Designing a minibinder for a bacterial four-helix bundle protein

The site on this bacterial four-helix bundle protein poses a mixed chemical problem: its helices present hydrocarbon side chains next to charged and polar ones. A binder has to cover the oily surface while leaving the polar groups with partners or access to water. The starting design is a helical minibinder of 68 residues. Every structure and binding outcome here comes from computational prediction, not measurement.

Target sequence: MADGNNIVKEKAEKFAIRIVKCSRFIRETKREYSLADQLLRCGTSIGANLYEAEFAQSKADFISKMSIALKEASETKYWLWLLHSTDILEDKIYYSMNTDLKNIISLLVSILRSLKGVDSKK

Starting binder sequence: MALSREDAIALARLFFRIFRRWARRNAKDEAERRLYRRIYRRFRRDVLRLFDREFDDDDDDDDDEEAA

This is the structural model for those sequences.
């Protein structure tokens, strides 16, 4: 109750934490450094751009940050697929992370549609 | 970190909070506040359909000007 806002924030940030842990696993257990770095960069950039969007100085800037987050989410989806397709990332982890990523992408598409569609009136 | 409906809802609430906080800071007049509330409500409605869930308690976090 007293920490309700912090609990919601922690749960919403779970994906970024999972990306960091997944990247560390790939580096330490699979000794794959280049693909792990790519996953880490783009996967954590999603949250970074969401955080920056809160302080966007215009509607256009807010849309830009959401668009960048969507682009990074799309790239993250590609790296997860590649890691899975090359047997570096096991099924359970891949499908779980891919589902999280689909939810993030859906939210980004939805807010961008709302921002662009409604504002164009009048 | 098992994917649950509650985890998806928490993620959606993050987006709601980011947009509301930004909109409160950036709305220059009442017309823009009304516009951003319309955008938010449409966004929330779309999200409800995605997760088959109601977010009526999210209206309590609306950037109502009564308190400010």
């Amino acid at each position: 109750m007293a920490d309700g806002n912090n609990i919601v924030k922690e749960k919403a940030e779970k994906f970024a934490i999972r990306i960091v842990k997944c990247s560390r696993f790939i580096r330490e257990t699979k000794r794959e450094y280049s693909l792990a770095d790519q996953l880490l960069r783009c996967g954590t950039s999603i949250g970074a751009n969401l955080y920056e969007a809160e302080f966007a100085q215009s509607k256009a800037d807010f849309i830009s940050k959401m668009s960048i987050a969507l682009k990074e989410a799309s790239e993250t989806k590609y790296w997860l697929w590649l890691l899975h397709s090359t047997d570096i990332l096991e099924d359970k982890i891949y499908y779980s992370m891919n589902t999280d990523l689909k939810n993030i992408i859906s939210l980004l598409v939805s807010i961008l549609r709302s921002l662009k569609g409604v504002d164009s009136k009048k | 970190m098992a994917l649950s409906r509650e985890d998806a809802i928490a993620l959606a609430r993050l987006f709601f909070r980011i947009f509301r906080r930004w909109a409160r800071r950036n709305a220059k007049d009442e017309a823009e506040r009304r516009l951003y509330r319309r955008i938010y409500r449409r966004f929330r409605r779309d999200v409800l359909r995605l997760f088959d869930r109601e977010f009526d308690d999210d209206d309590d976090d609306d950037d109502d000007e009564e308190a400010a």

Each trial mutates the running best, initially the starting design, and is compared with it. Residues belong to the binder unless identified as the target's.

Q: Trial 1 changes leucine 35 to glutamate in helix 2. Leu35 only grazes target Val118 and Asp119. What does a charge do here?

A: Predicted affinity rises, and Glu35 joins the running best. It forms a salt bridge with target Lys59, probably a better use of this position than a marginal hydrophobic contact.

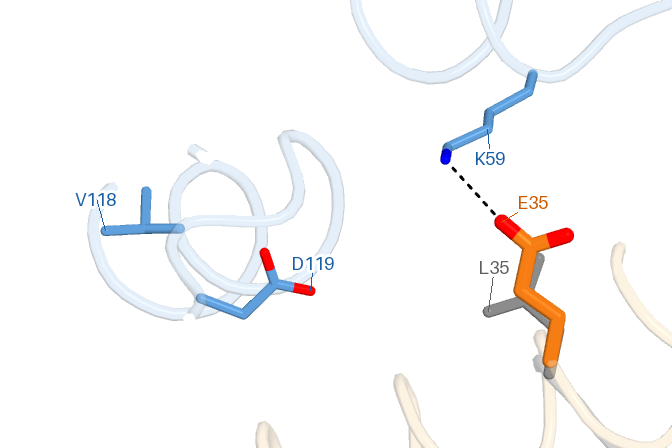
Leucine 35 to glutamate, with the old side chain gray, the new one orange, and target Lys59, Val118 and Asp119 blue. Only one of the repeated predictions is pictured each time, with dashes for its possible hydrogen bonds; a bond that most other predictions lack is treated as absent in the text.

Q: Trial 2 changes methionine 1 to glutamine and phenylalanine 43 to glutamine. Terminal Met1 brushes target Ser96. Phe43, in helix 2, rests against target Ser110 and Ile111 and has a backbone hydrogen bond with target Ser114. What follows?

A: Predicted binding is greatly reduced, and the pair is dropped. The binder can no longer be placed reliably. Replacing a packed ring with a polar amide is the likelier cause, though the two mutations are not separated.

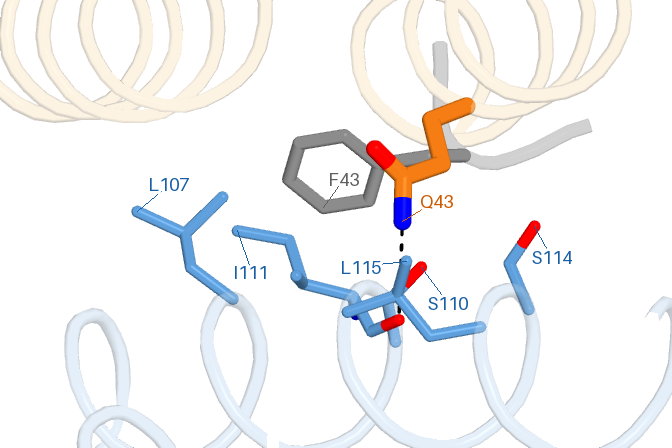
Phenylalanine 43 to glutamine, with target Ser110, Ile111 and Ser114.

Q: Trial 3 changes alanine 12 to methionine and phenylalanine 15 to isoleucine, both in helix 1. Ala12 just reaches target Leu107, while Phe15 lies against target Leu50, Leu107 and Leu108. How do these hydrophobic exchanges fare?

A: Predicted affinity falls sharply, and neither is kept. No dependable complex emerges. Both residues remain oily, so shape probably matters: methionine may crowd position 12, or isoleucine, branched near its backbone, may fit the leucines poorly.

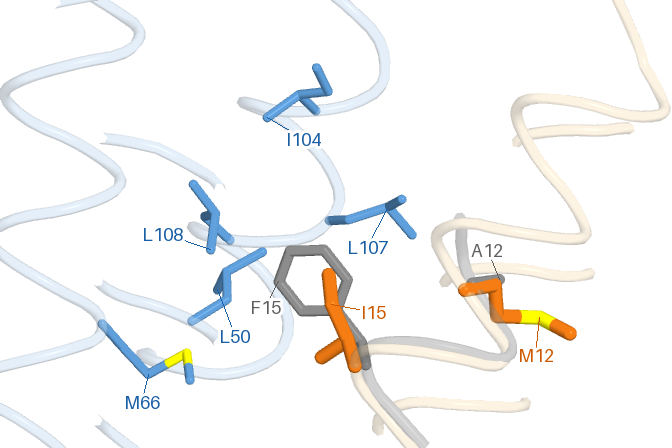
Phenylalanine 15 to isoleucine and alanine 12 to methionine, with target Leu50, Leu107 and Leu108.

Q: Trial 4 changes isoleucine 18 to lysine and phenylalanine 43 to alanine. Ile18, in helix 1, contacts target Leu50, Ala53, Glu54 and Phe62, and Phe43 covers target Ser110 and Ile111. What is the effect?

A: There is a large fall in predicted affinity, so the running best stands. The binding arrangement becomes uncertain. Lysine may bury a charge among mostly nonpolar neighbours, and alanine may leave a gap where the ring sat. Either could suffice.

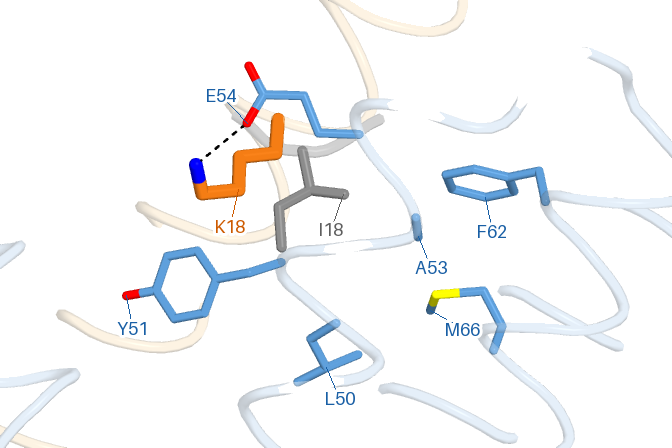
Isoleucine 18 to lysine, with target Leu50, Ala53, Glu54 and Phe62.

Q: Trial 5 changes serine 4 to aspartate and leucine 50 to methionine. Ser4, in helix 1, has no lasting target contact, while Leu50, in helix 2, touches target Ser106. What happens?

A: Predicted binding is improved, and both mutations are carried forward. Met50 still touches target Ser106, Asp4 finds no steady partner, and Leu11 loses contact with target Ala12. These contacts do not explain the gain. Aspartate might stabilize the start of its helix, or flexible methionine might settle more comfortably.

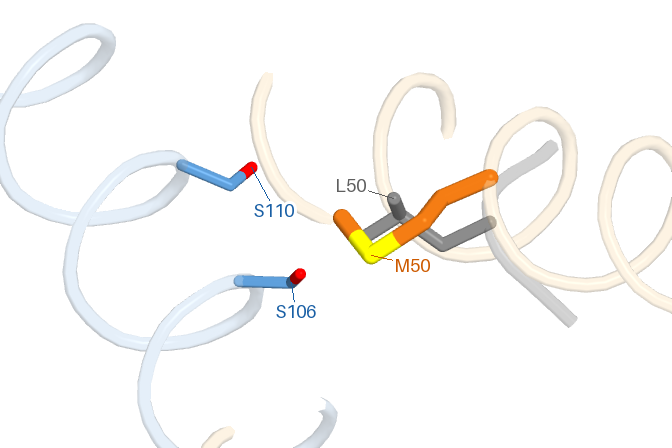
Binder leucine 50 to methionine, with target Ser106 and Ser110.

Q: Trial 6 changes alanine 68 to leucine. This terminal residue makes no regular contact with the target. Does extra hydrocarbon matter?

A: Predicted binding is essentially unchanged, and Ala68 stays. Leucine also finds no partner, so it presumably buries no additional target surface.

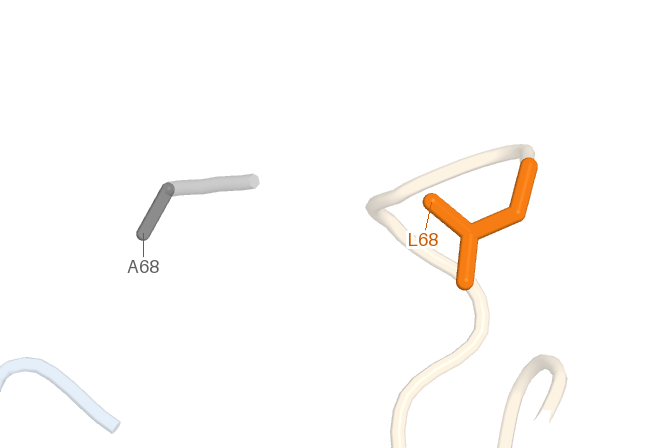
Alanine 68 to leucine, with the old binder laid onto the new pose and no target residue near enough to draw.

Q: Trial 7 changes phenylalanine 15 to methionine and leucine 48 to arginine. Phe15 now contacts target Leu50, Leu107, Leu108 and Ile111, whereas Leu48, in helix 2, has no stable target contact. How does the pair do?

A: Predicted affinity rises, and this becomes the running best. Met15 keeps the ring's partners, and Arg48 stays out of the interface. Asp46 gains a hydrogen bond to target Ser110, while the Glu6 salt bridge to target Lys11 disappears, as do the contacts of Leu11 with target Asn103 and Phe19 with target Ile111. Unbranched methionine may adapt to this patch in a way isoleucine cannot, and arginine may suit an exposed position. Neither can be credited alone.

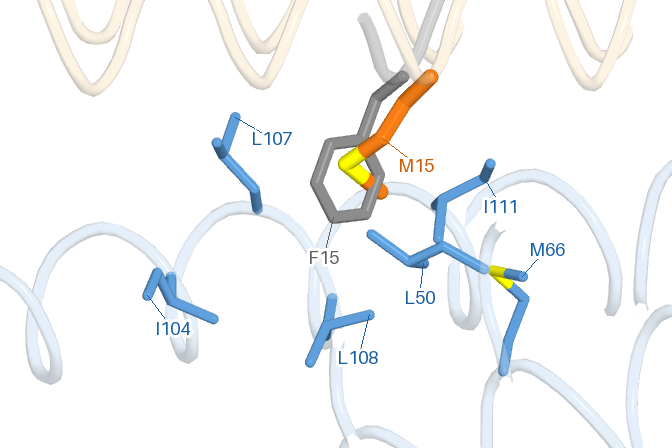
Phenylalanine 15 to methionine, with target Leu50, Leu107, Leu108 and Ile111.

Q: Trial 8 changes tryptophan 22 to histidine in helix 1. Trp22 spans target Glu54, Ala56, Ser58, Lys59 and Phe62 and hydrogen bonds to the backbone of target Ala56. What does a smaller ring do?

A: It reduces predicted binding, so Trp22 remains. Histidine preserves the hydrogen bond and most of the packing but no longer lies against target Lys59. This suggests that tryptophan's broad surface contributes beyond its hydrogen bond.

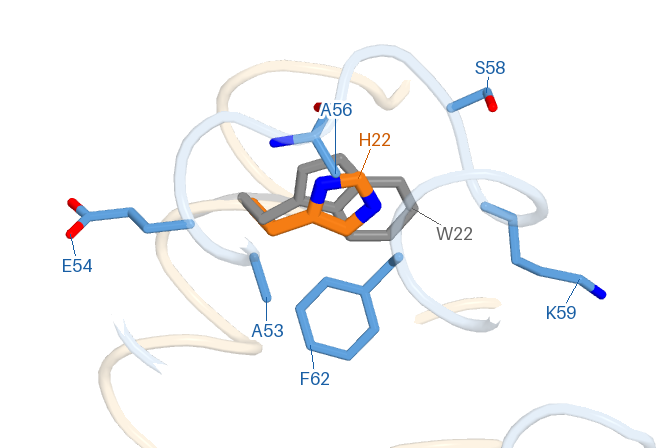
Tryptophan 22 to histidine, with target Glu54, Ala56, Lys59 and Phe62.

Q: Trial 9 changes alanine 12 to tryptophan and aspartate 46 to glutamate. Ala12 sits against target Leu107, and Asp46, in helix 2, hydrogen bonds to target Ser110 and Ser120. What comes of enlarging both?

A: Predicted affinity falls steeply, and both are discarded. The modelled complex is too uncertain to supply contacts. Tryptophan may be too bulky, or the longer acid may overshoot the serines.

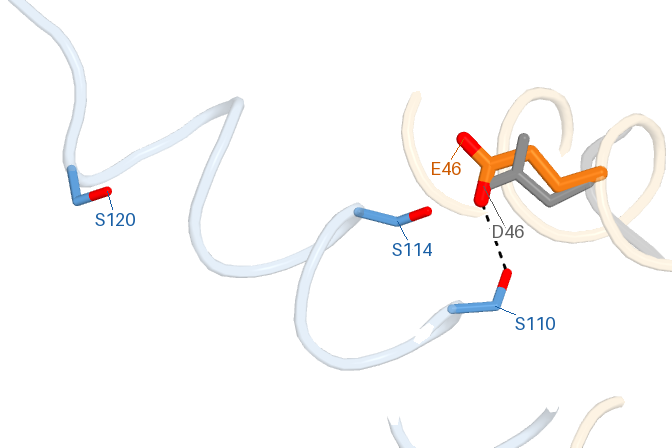
Aspartate 46 to glutamate, with target Ser110, Ser114 and Ser120.

Q: Trial 10 changes arginine 49 to glycine in helix 2. Arg49 has no persistent target partner. What does removing its side chain do?

A: Predicted affinity holds about level, and the mutation is not adopted. Gly49 is likewise unengaged. Glycine often weakens helices, but it seems tolerated here.

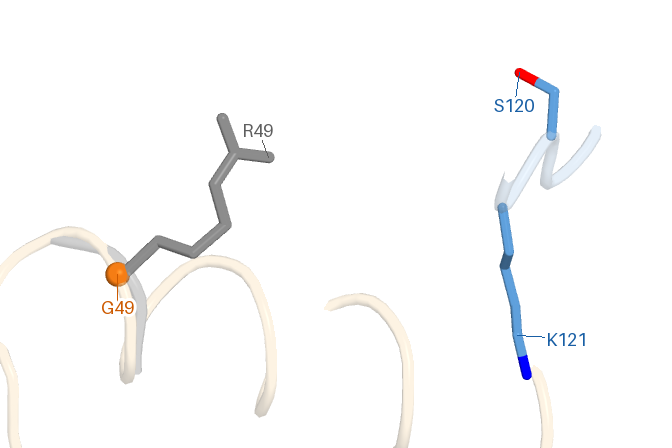
Arginine 49 to glycine, with target Ser120 and Lys121.

Q: Trial 11 changes glutamate 35 to phenylalanine and glutamate 65 to aspartate. Glu35 pairs with target Lys59, while Glu65, in helix 3, has no steady target contact. What results?

A: Predicted binding is much reduced, and both glutamates stay. No trustworthy placement is found. Phenylalanine cannot form the salt bridge, but neither can the original leucine, so the ring's bulk or the change at 65 may add to the cost.

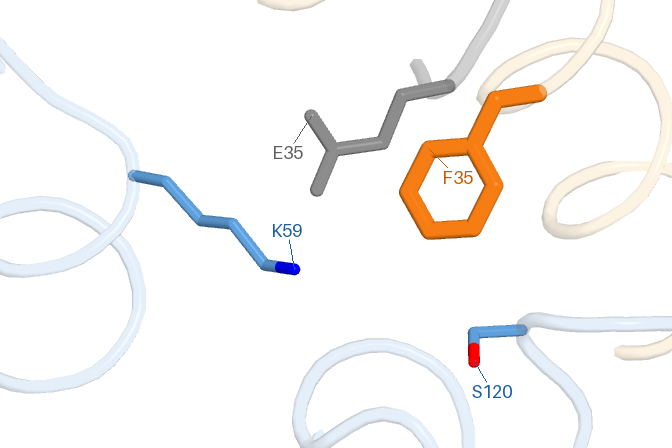
Glutamate 35 to phenylalanine, with target Lys59 and Ser120.

Q: Trial 12 changes leucine 14 to phenylalanine in helix 1. Leu14 meets target Ala12 and Tyr51. How does an aromatic ring compare?

A: Predicted binding is about the same, and Leu14 is retained. Phe14 meets the same partners, suggesting that this spot accepts either hydrophobic shape without rewarding extra size.

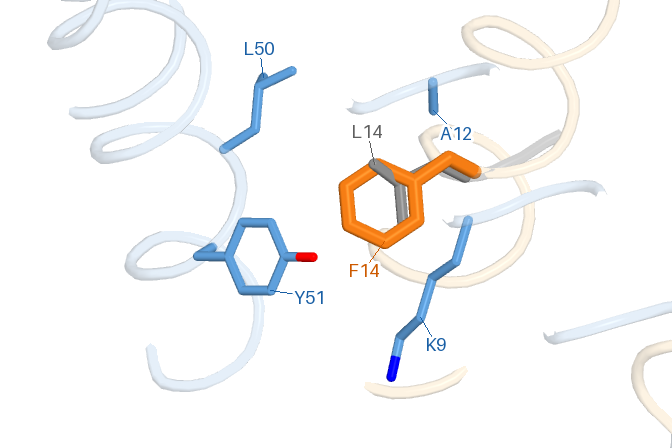
Leucine 14 to phenylalanine, with target Ala12 and Tyr51.

Q: Trial 13 changes aspartate 7 to asparagine in helix 1. Asp7 lies against target Lys14 and forms a salt bridge with it. What happens without the charge?

A: Predicted affinity hardly moves, and Asp7 stays. Asn7 only skims target Lys11, Lys14 and Asp100, and Ala10 loses contact with target Val8. The salt bridge apparently adds little, perhaps because water competes for both charges.

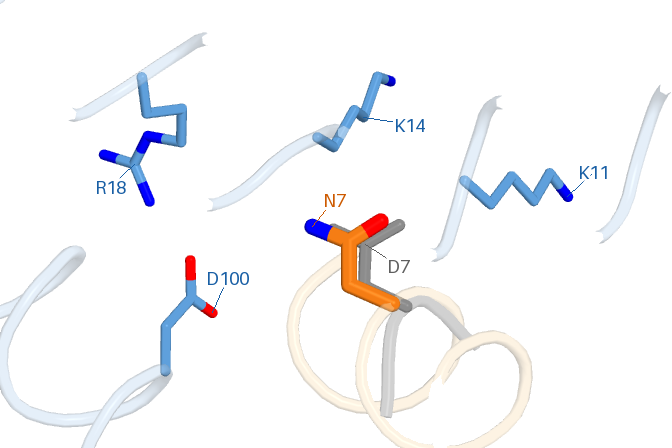
Aspartate 7 to asparagine, with target Lys11, Lys14 and Asp100.

Q: Trial 14 changes alanine 12 to tryptophan and arginine 45 to asparagine. Ala12 touches target Leu107, and Arg45, in helix 2, has no regular target contact. How does this combination fare?

A: Predicted affinity falls a long way, leaving the running best as it is. Trp12 still touches target Leu107 and Asn45 remains unengaged, but Arg42 loses its packing and hydrogen bond with target Ser114. Trp12 is shared with trial 9, which suggests that its bulk disturbs the fit, although it is not tested alone.

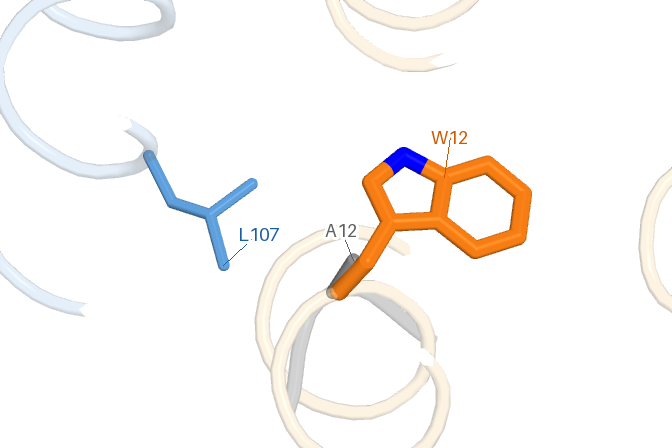
Binder alanine 12 to tryptophan, with target Leu107.

Q: Trial 15 changes arginine 42 to leucine and aspartate 52 to glycine. Arg42, in helix 2, rests on target Ser114 and hydrogen bonds to its backbone. Asp52, in a loop, has no lasting target partner. What is the outcome?

A: Predicted binding is reduced, and neither is kept. Leu42 only grazes target Ser114, and Arg13 loses target Val8. New contacts of Glu6, Phe43 and Asp46 with target Lys11, Leu107 and Ser110, respectively, apparently do not compensate. The missing hydrogen bond is a plausible cause, though glycine could also loosen the loop.

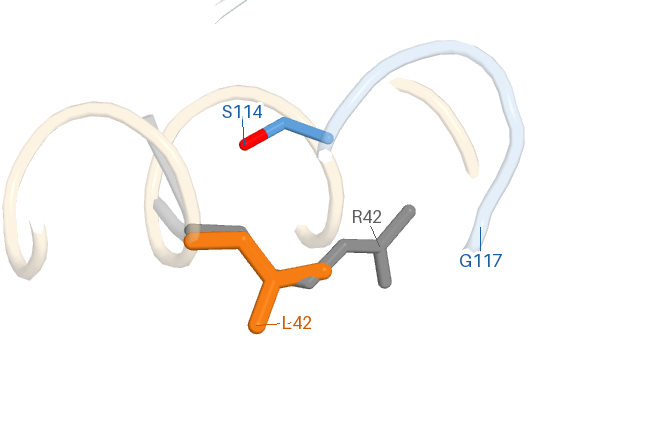
Arginine 42 to leucine, with target Ser114 and Gly117.

Q: Trial 16 changes leucine 3 to lysine and phenylalanine 51 to isoleucine. Leu3, in helix 1, brushes target Lys14 and Arg18, and Phe51, in helix 2, brushes target Asn103 and Leu107. What follows?

A: Predicted binding is strongly reduced, and the pair is rejected. Neither new residue holds a target contact. Asp7, Ala8 and Leu14 lose packing with target Lys14, Asn103 and Tyr51, respectively, while Phe19 regains target Ile111. The faint original contacts do not explain so large an effect. Lysine may be repelled by the target's positive charges, or Phe51 may support the binder's own fold.

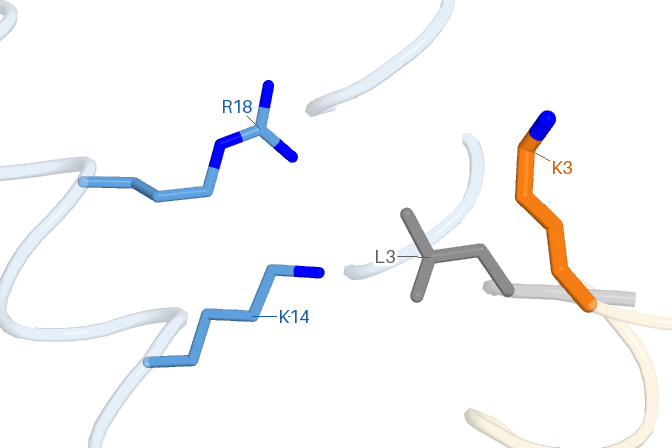
Leucine 3 to lysine, with target Lys14 and Arg18.

Q: Trial 17 changes aspartate 4 to glutamate and phenylalanine 43 to aspartate. Asp4 now lies near the like-charged target Asp100, and Phe43 covers target Ser110 and Ile111. What do these acids do?

A: Predicted affinity falls heavily, and neither is adopted. The binder's position becomes unreliable. Exchanging a ring for a charge beside target Ile111 is probably costly, though Glu4 could contribute repulsion.

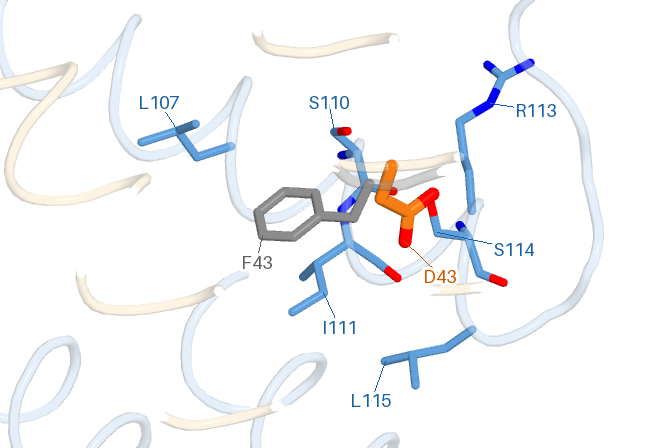
Phenylalanine 43 to aspartate, with the variant laid onto the earlier design's pose beside target Ser110, Ile111 and Ser114.

Q: Trial 18 changes alanine 10 to phenylalanine and phenylalanine 43 to histidine. Ala10, in helix 1, fits against target Val8, Lys11 and Ala12, and Phe43 against target Ser110 and Ile111. How do the new rings fare?

A: Predicted binding is greatly reduced, and both are dropped. No convincing complex forms in the model. Phe10 may crowd its neighbours, and histidine may be too small and polar at 43. Every replacement of Phe43 accompanies a large fall, which implicates that position, although each comes with a second mutation.

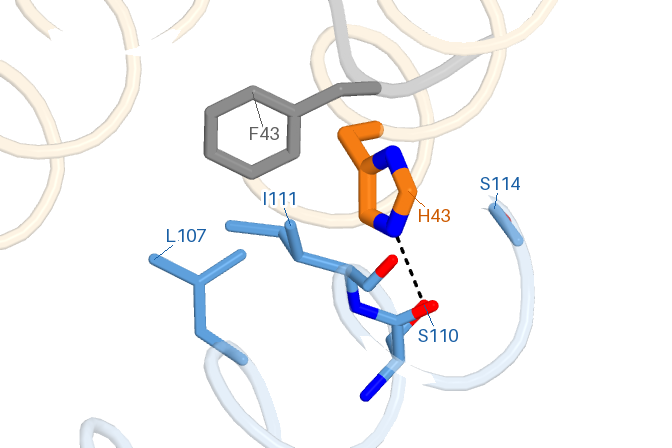
Phenylalanine 43 to histidine, with target Leu107, Ser110, Ile111 and Ser114.

The overall best is the design from trial 7. It carries leucine 35 to glutamate, serine 4 to aspartate, leucine 50 to methionine, phenylalanine 15 to methionine and leucine 48 to arginine. Its predicted binding is greatly improved over the start, and its interface is modelled with confidence.

Final binder sequence: MALDREDAIALARLMFRIFRRWARRNAKDEAERREYRRIYRRFRRDVRRMFDREFDDDDDDDDDEEAA

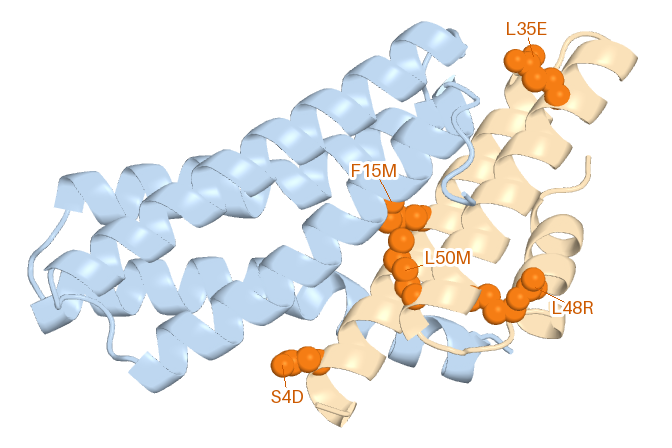
The whole final complex, with the target pale blue, the binder pale orange, and side chains that differ from the start as orange spheres.

The predictions favor two helices laying hydrophobic side chains over target Leu50, Phe62, Leu107, Leu108 and Ile111. Flexible Met15, nonpolar Ile18 and aromatic Phe43 appear central, while position 14 accepts leucine or phenylalanine. Around them, single mutations support a broad, hydrogen-bonding tryptophan at 22 and a glutamate at 35 facing target Lys59, whereas the charge at 7 seems dispensable. Paired mutations suggest, less firmly, keeping Arg42 and Asp46 for the target's serines, small residues at 10 and 12, and Leu3 and Phe51 at the edge. Lone changes outside the interface bring no predicted gain. The predictions disfavor designs that add bulk where alanine fits closely, put charge into the hydrophobic patch, or replace Phe43 with something smaller or more polar.